# Designing a minibinder against a DUF2794 protein

An arginine stood on a helix at one edge of this site, offering a positive charge at its tip and a long stalk for other side chains to lean on. It belonged to the target, a DUF2794 domain-containing protein from Alphaproteobacteria.

Target sequence: MGEVILLSGRRRRYRVVYFCRGELQQLLRLFSRHVECGEWLDYSIDTDERAAVFCVYRRAHDAPLYEIHKIGPEGHCSTHFLTIAGGSIIKRSQRIDSLLRMFEPPLQAVP

Starting minibinder, 73 residues: GLVLLVIITKTKKFFTAHVFEFDKDDDEGHVMALNFSITIPRTSGNDELDLRELKRLARKLAKENNMAIEFVQ

Computed backbone of the complex, before any changes:
Amino acid sequence: MGEVILLSGRRRRYRVVYFCRGELQQLLRLFSRHVECGEWLDYSIDTDERAAVFCVYRRAHDAPLYEIHKIGPEGHCSTHFLTIAGGSIIKRSQRIDSLLRMFEPPLQAVP
Amino acid sequence: GLVLLVIITKTKKFFTAHVFEFDKDDDEGHVMALNFSITIPRTSGNDELDLRELKRLARKLAKENNMAIEFVQ
């Protein structure tokens, strides 16, 4: 993996959506928990002018089990986050912590 | 300038250093794409020793690339 270097050898970071440190910390903590229980094997990160995408995989060479997108601002829409599974958006939020709660185990009360 | 940003995660069996490039002059604090990760087993019985070894490997990488390094947990 490397960075795209264009024009005079500089990176394209000014036109690319990136995760920030806090977002990556949350994503990687989540990833680590799911690796621990055997549900996830690996992850990847891809970035372009529209989005940064954190993908998680159950097996090597498979399609991603989940994709977590950070969508940059566009027109009236501010930065927001999506979870995609099976090609469909299954969760949206303006906050990554709210989005990632979908991966927390449900609380169960014992009667 | 560019800094190696290392985010360390822990599972029961492993420590992993996830290595990124970070431009400390970026006002928005954006982190560049992942370069790679380093994973070591937690076999010493002493987390401090295992973490020290992991950080040593990451510092060696930073030195080889003439980059500063920053650890985050």

All structures and outcomes here came from computation, and none from experiment.

The arginine, target R21, was flanked by binder L5, F22 and E70. Farther along, binder I7, T9, H18 and F20 covered a largely nonpolar patch formed by target L24, L28, Y43 and I45. The backbone of binder V31 paired with that of target F19. Each variant was built on the running best and compared with it.

## E70R

E70R ranked worse than the starting design. Binder E70 had formed a salt bridge with target R21, and the swap put a positive charge there instead. The binder shifted and its F20 lost target I45, plausibly because attraction had become repulsion.

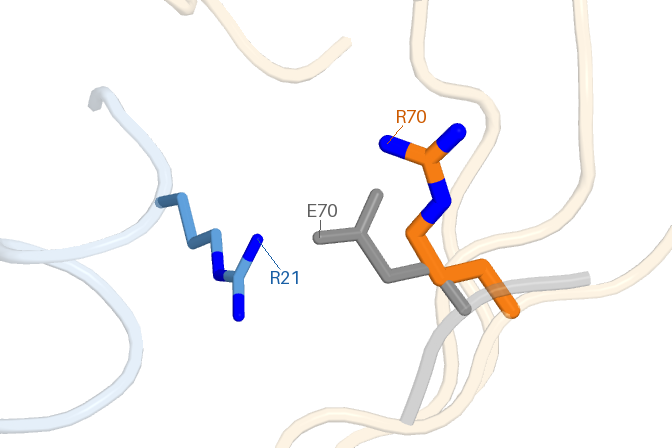
E70R beside target R21, with the old side chain in gray, the new one in orange and target residues in blue. Here and below, any dashes link polar atoms that lie close in one sampled model; some don't hold up in repeat predictions, and the text doesn't count them.

## L34K

Predicted affinity was essentially unchanged by L34K. Neither side chain at this third-strand position touched the target consistently. The hydrogen bond from binder Q73 to target R29 disappeared at no evident cost, and the swap was not kept.

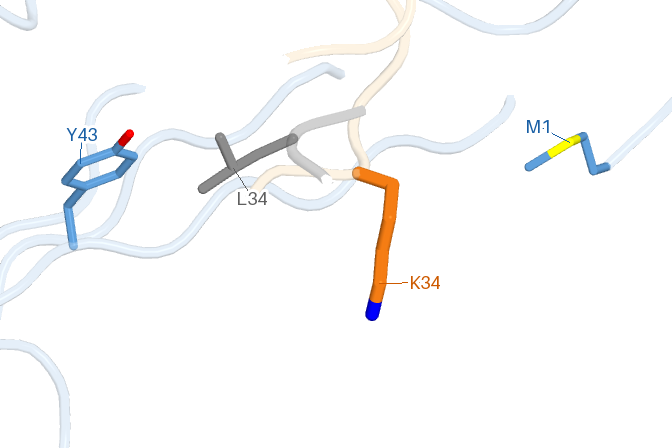
L34K with target M1 and Y43.

## L5E

With L5E, predicted affinity was far lower. Binder L5, on the first strand, had rested against target R21. Glutamate kept that contact and added a salt bridge, but the pose moved and binder E70 lost its own bridge to R21. Binder I7 also left target L24, and binder T9 stopped resting on target S32. The new ion pair apparently came at the expense of the surrounding fit.

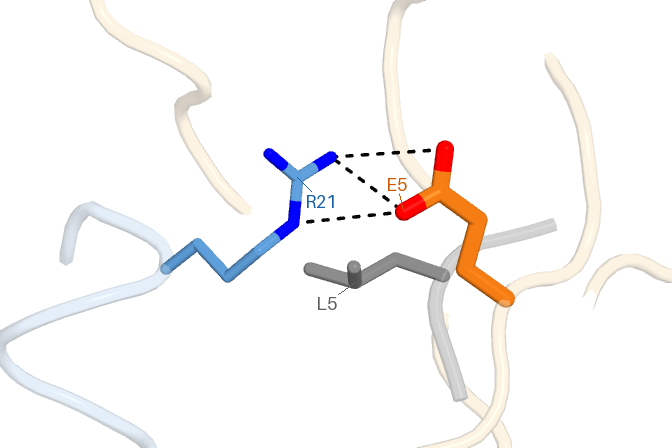
L5E next to target R21.

## I7T and E21L

Together, I7T and E21L ranked worse. Binder I7 had spanned target L24, Q25 and L28, whereas the smaller, more polar threonine reached only L28. On the second strand, leucine gave up binder E21's salt bridge to target R11. The binder shifted, and at target E36 its K12 lost contact while its K10 gained a salt bridge. Either swap could have caused the decline.

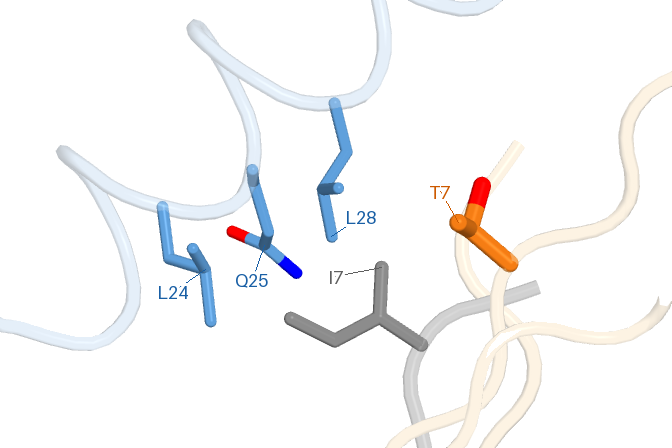
I7T facing target L24, Q25 and L28.

## T9L and H18W

The pairing of T9L with H18W ranked far worse. Binder T9 had sat against target L28 and S32, while binder H18 touched L28 and hydrogen-bonded to target Y43. The variant could not be placed reliably on the target, so its contacts were unknown. Enlarging both side chains may have crowded the space over L28.

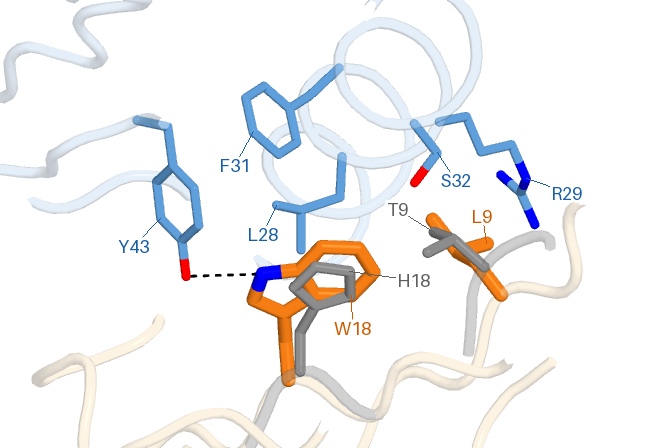
H18W and T9L among target L28, R29, F31, S32 and Y43.

## E70D and Q73R

Combining E70D and Q73R was predicted to weaken binding. The shorter aspartate still bridged to target R21. At the binder's C-terminus, arginine lost the backbone hydrogen bond to target R29 and only grazed target Q25, which binder V72 no longer touched. That hydrogen bond had seemed dispensable in L34K, so its loss was probably not the whole explanation.

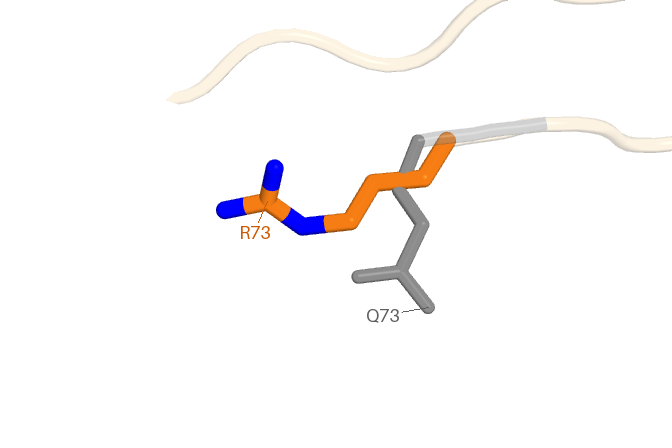
Q73R, with no target residue near enough to be drawn.

## F22K

F22K left the ranking about level and was not adopted. Binder F22 had leaned on target R21, while lysine found no lasting partner. Binder V31 lost target C20 and R21, but binder H30 and V72 picked them up, respectively, perhaps compensating.

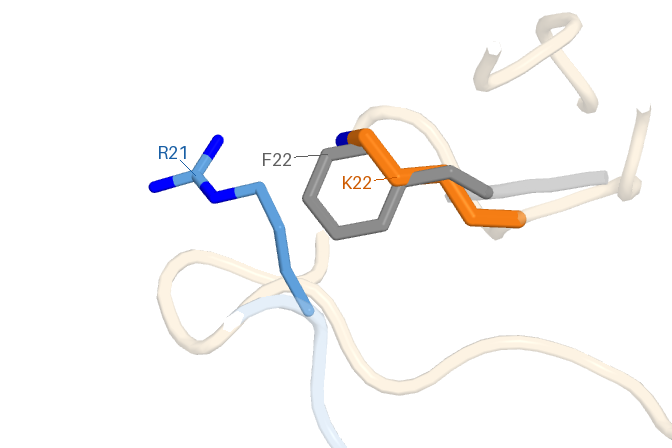
F22K near target R21.

## V72Q

V72Q was predicted to strengthen binding and became the running best. Valine, on the binder's fourth strand, had simply touched target Q25. Glutamine lay against both target R21 and Q25, hydrogen-bonded to each, and also bonded to the R21 backbone. Its length and its amide, which can both donate and accept hydrogen bonds, seemed well matched to this polar stretch of helix.

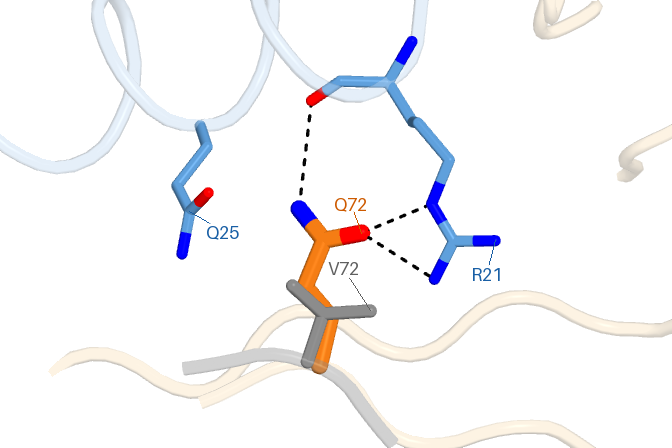
V72Q with target R21 and Q25.

## Q72N

Q72N ranked far worse than the new running best. Asparagine carries the same amide on a chain one carbon shorter. It still hydrogen-bonded to target R21 and Q25, but no longer bonded to the R21 backbone or lay against that residue. Reach therefore appeared to matter as well as polarity.

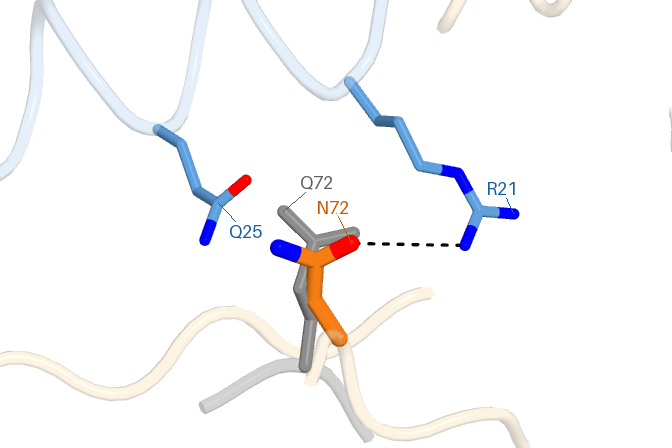
Q72N with target R21 and Q25.

## L5D

Predicted affinity fell steeply with L5D. Aspartate traded leucine's nonpolar contact with target R21 for a salt bridge, and the pose moved. New contacts formed, including binder V6 and I7 with R21, but binder K10 lost its backbone hydrogen bond to target S32 and binder V31 left target C20. Both acids had now displaced the binder, suggesting that position 5 was better used for nonpolar contact.

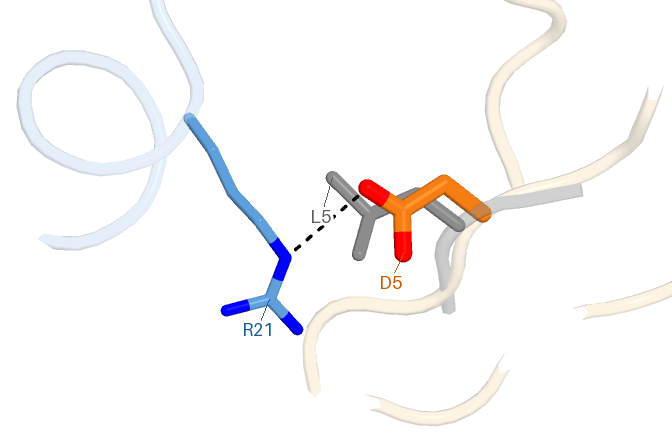
L5D next to target R21.

## E21F and Q72V

The variant with E21F and Q72V ranked far worse. In the running best, binder E21 touched target L6, and phenylalanine held no consistent contact. Restoring valine at binder position 72 removed the hydrogen bonds to target R21 and Q25, leaving only a touch on Q25. The earlier single swap implicated that reversal, although E21F may have added to the loss.

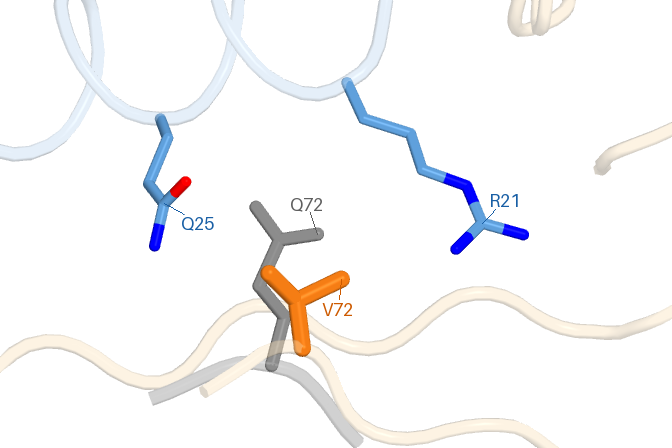
Q72V with target R21 and Q25.

## D23S

Predicted affinity was lower with D23S. Neither aspartate nor serine at this second-strand position engaged the target steadily, yet binder V31 lost target C20 and R21. F22K had lost the same contacts without a penalty, so the contacts did not explain this result.

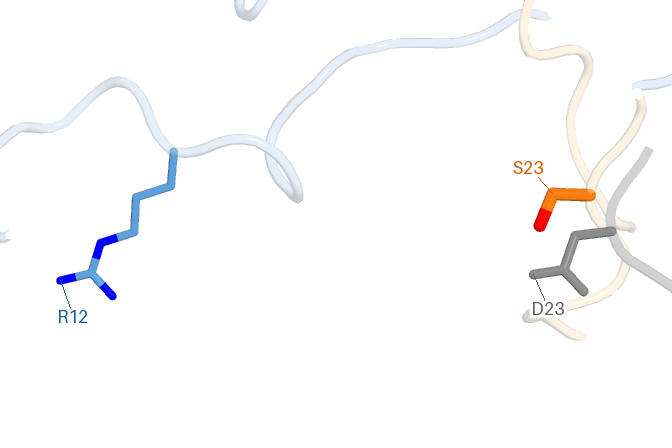
D23S with target R12.

## F22M and M32L

F22M and M32L together ranked better, and both were carried forward. Methionine at binder position 22 kept the contact with target R21. Leucine at binder position 32, on the third strand, stayed on target Y18 but gave up target V4. Neither residue gained a partner, so a subtler improvement in nonpolar fit was possible, and neither swap could be credited alone.

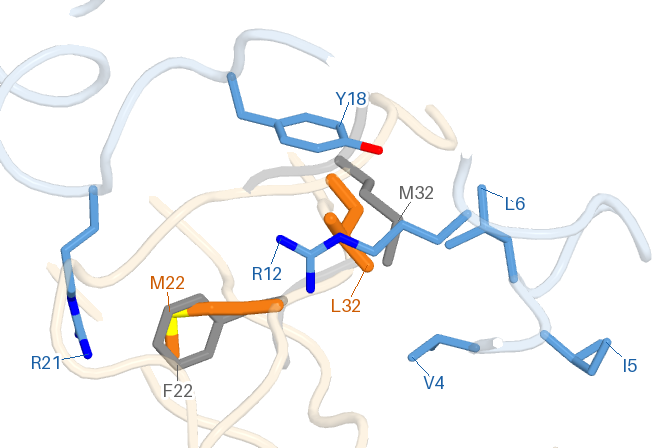
M32L and F22M with target V4, I5, L6, R12, Y18 and R21.

## F36S

F36S gave a higher predicted affinity and joined the running best. This third-strand position had no stable contact with the target before or after. Replacing a large aromatic ring with a small polar group may have acted through the binder's own fold, but the interface offered no explanation.

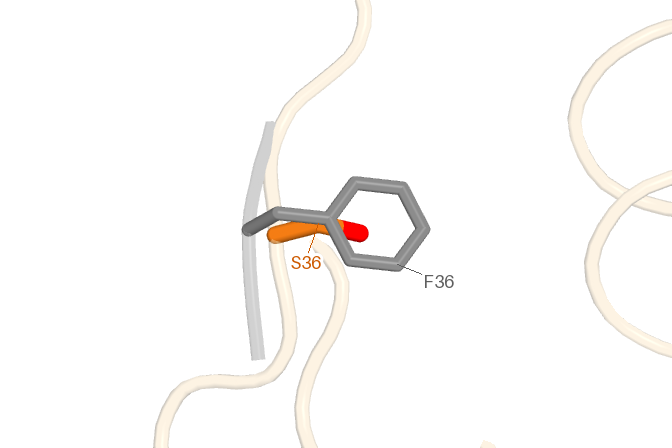
F36S, with no target residue within drawing range.

## Q73D

Q73D made little difference to the ranking and was not kept. By now the binder's terminal glutamine only brushed target Q25 and R29, and aspartate did the same. A negative charge seemed to gain nothing from so loose an approach to R29.

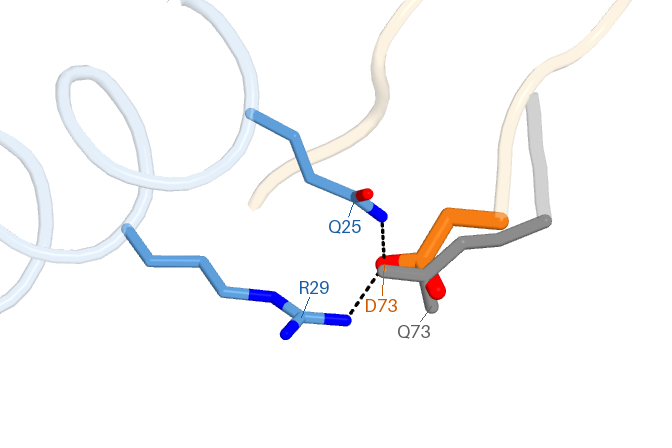
Q73D near target Q25 and R29.

## V31W

V31W was predicted to weaken binding greatly. From its loop, binder V31 had paired backbones with target F19 and nestled against target R21 and L24. Tryptophan lost all of this and met target R10 in a shifted pose. Binder G29, H30 and L32 also came away from target R21, C20 and Y18, respectively. The indole was probably too large to let the backbones meet.

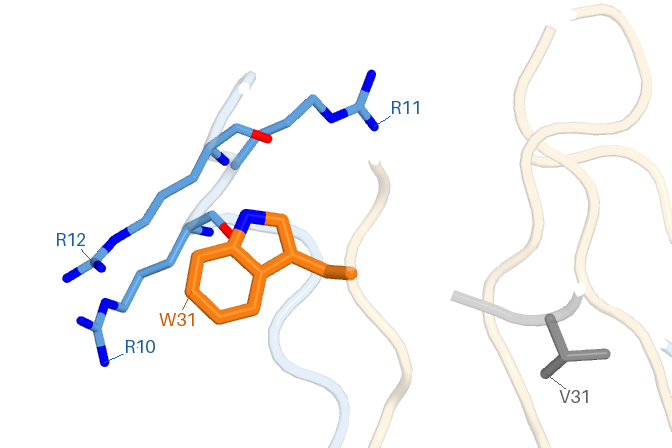
V31W with target R10, R11 and R12, the old binder overlaid on the new pose.

## The final design

The best design overall carried F22M, M32L, F36S and V72Q. It ranked far better than the start, and its interface was predicted with confidence.

Final sequence: GLVLLVIITKTKKFFTAHVFEMDKDDDEGHVLALNSSITIPRTSGNDELDLRELKRLARKLAKENNMAIEFQQ

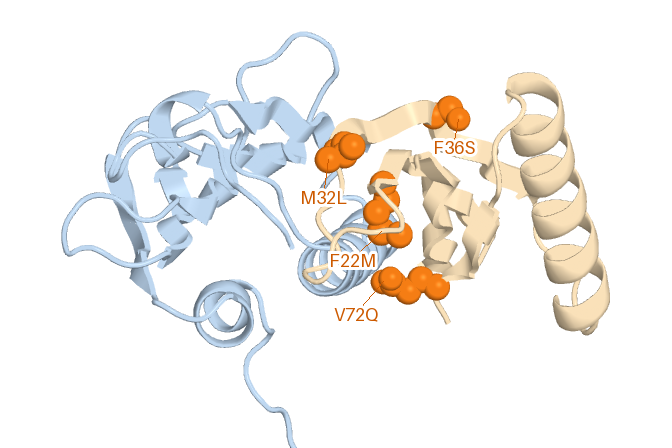
The final complex, with the target in pale blue, the binder in pale orange and side chains that differ from the start as orange spheres.

## What the target wants from a binder

The predictions favored surrounding target R21 with complementary side chains: leucine at binder position 5, an acid at 70, and glutamine at 72, long enough to reach the R21 backbone while holding target Q25. Binder position 22 was more tolerant and ended as methionine.

The best model covered target L24, L28, Y43 and I45 with binder I7, T9, H18 and F20, although none of these was tested alone. A compact valine at binder position 31 accompanied backbone pairing with target F19, with binder H30 and L32 on target Y18. At the other end, the backbones of binder K10 and K12 bonded to target S32 and E36. Away from the interface, the predictions preferred aspartate to serine at binder position 23, and serine to phenylalanine at 36.

In the binder, they argued against acids at 5, arginine at 70, shorter side chains at 72, tryptophan at 31, and enlarging 9 and 18 together. A new salt bridge was no gain when the rest of the interface had to move to make it.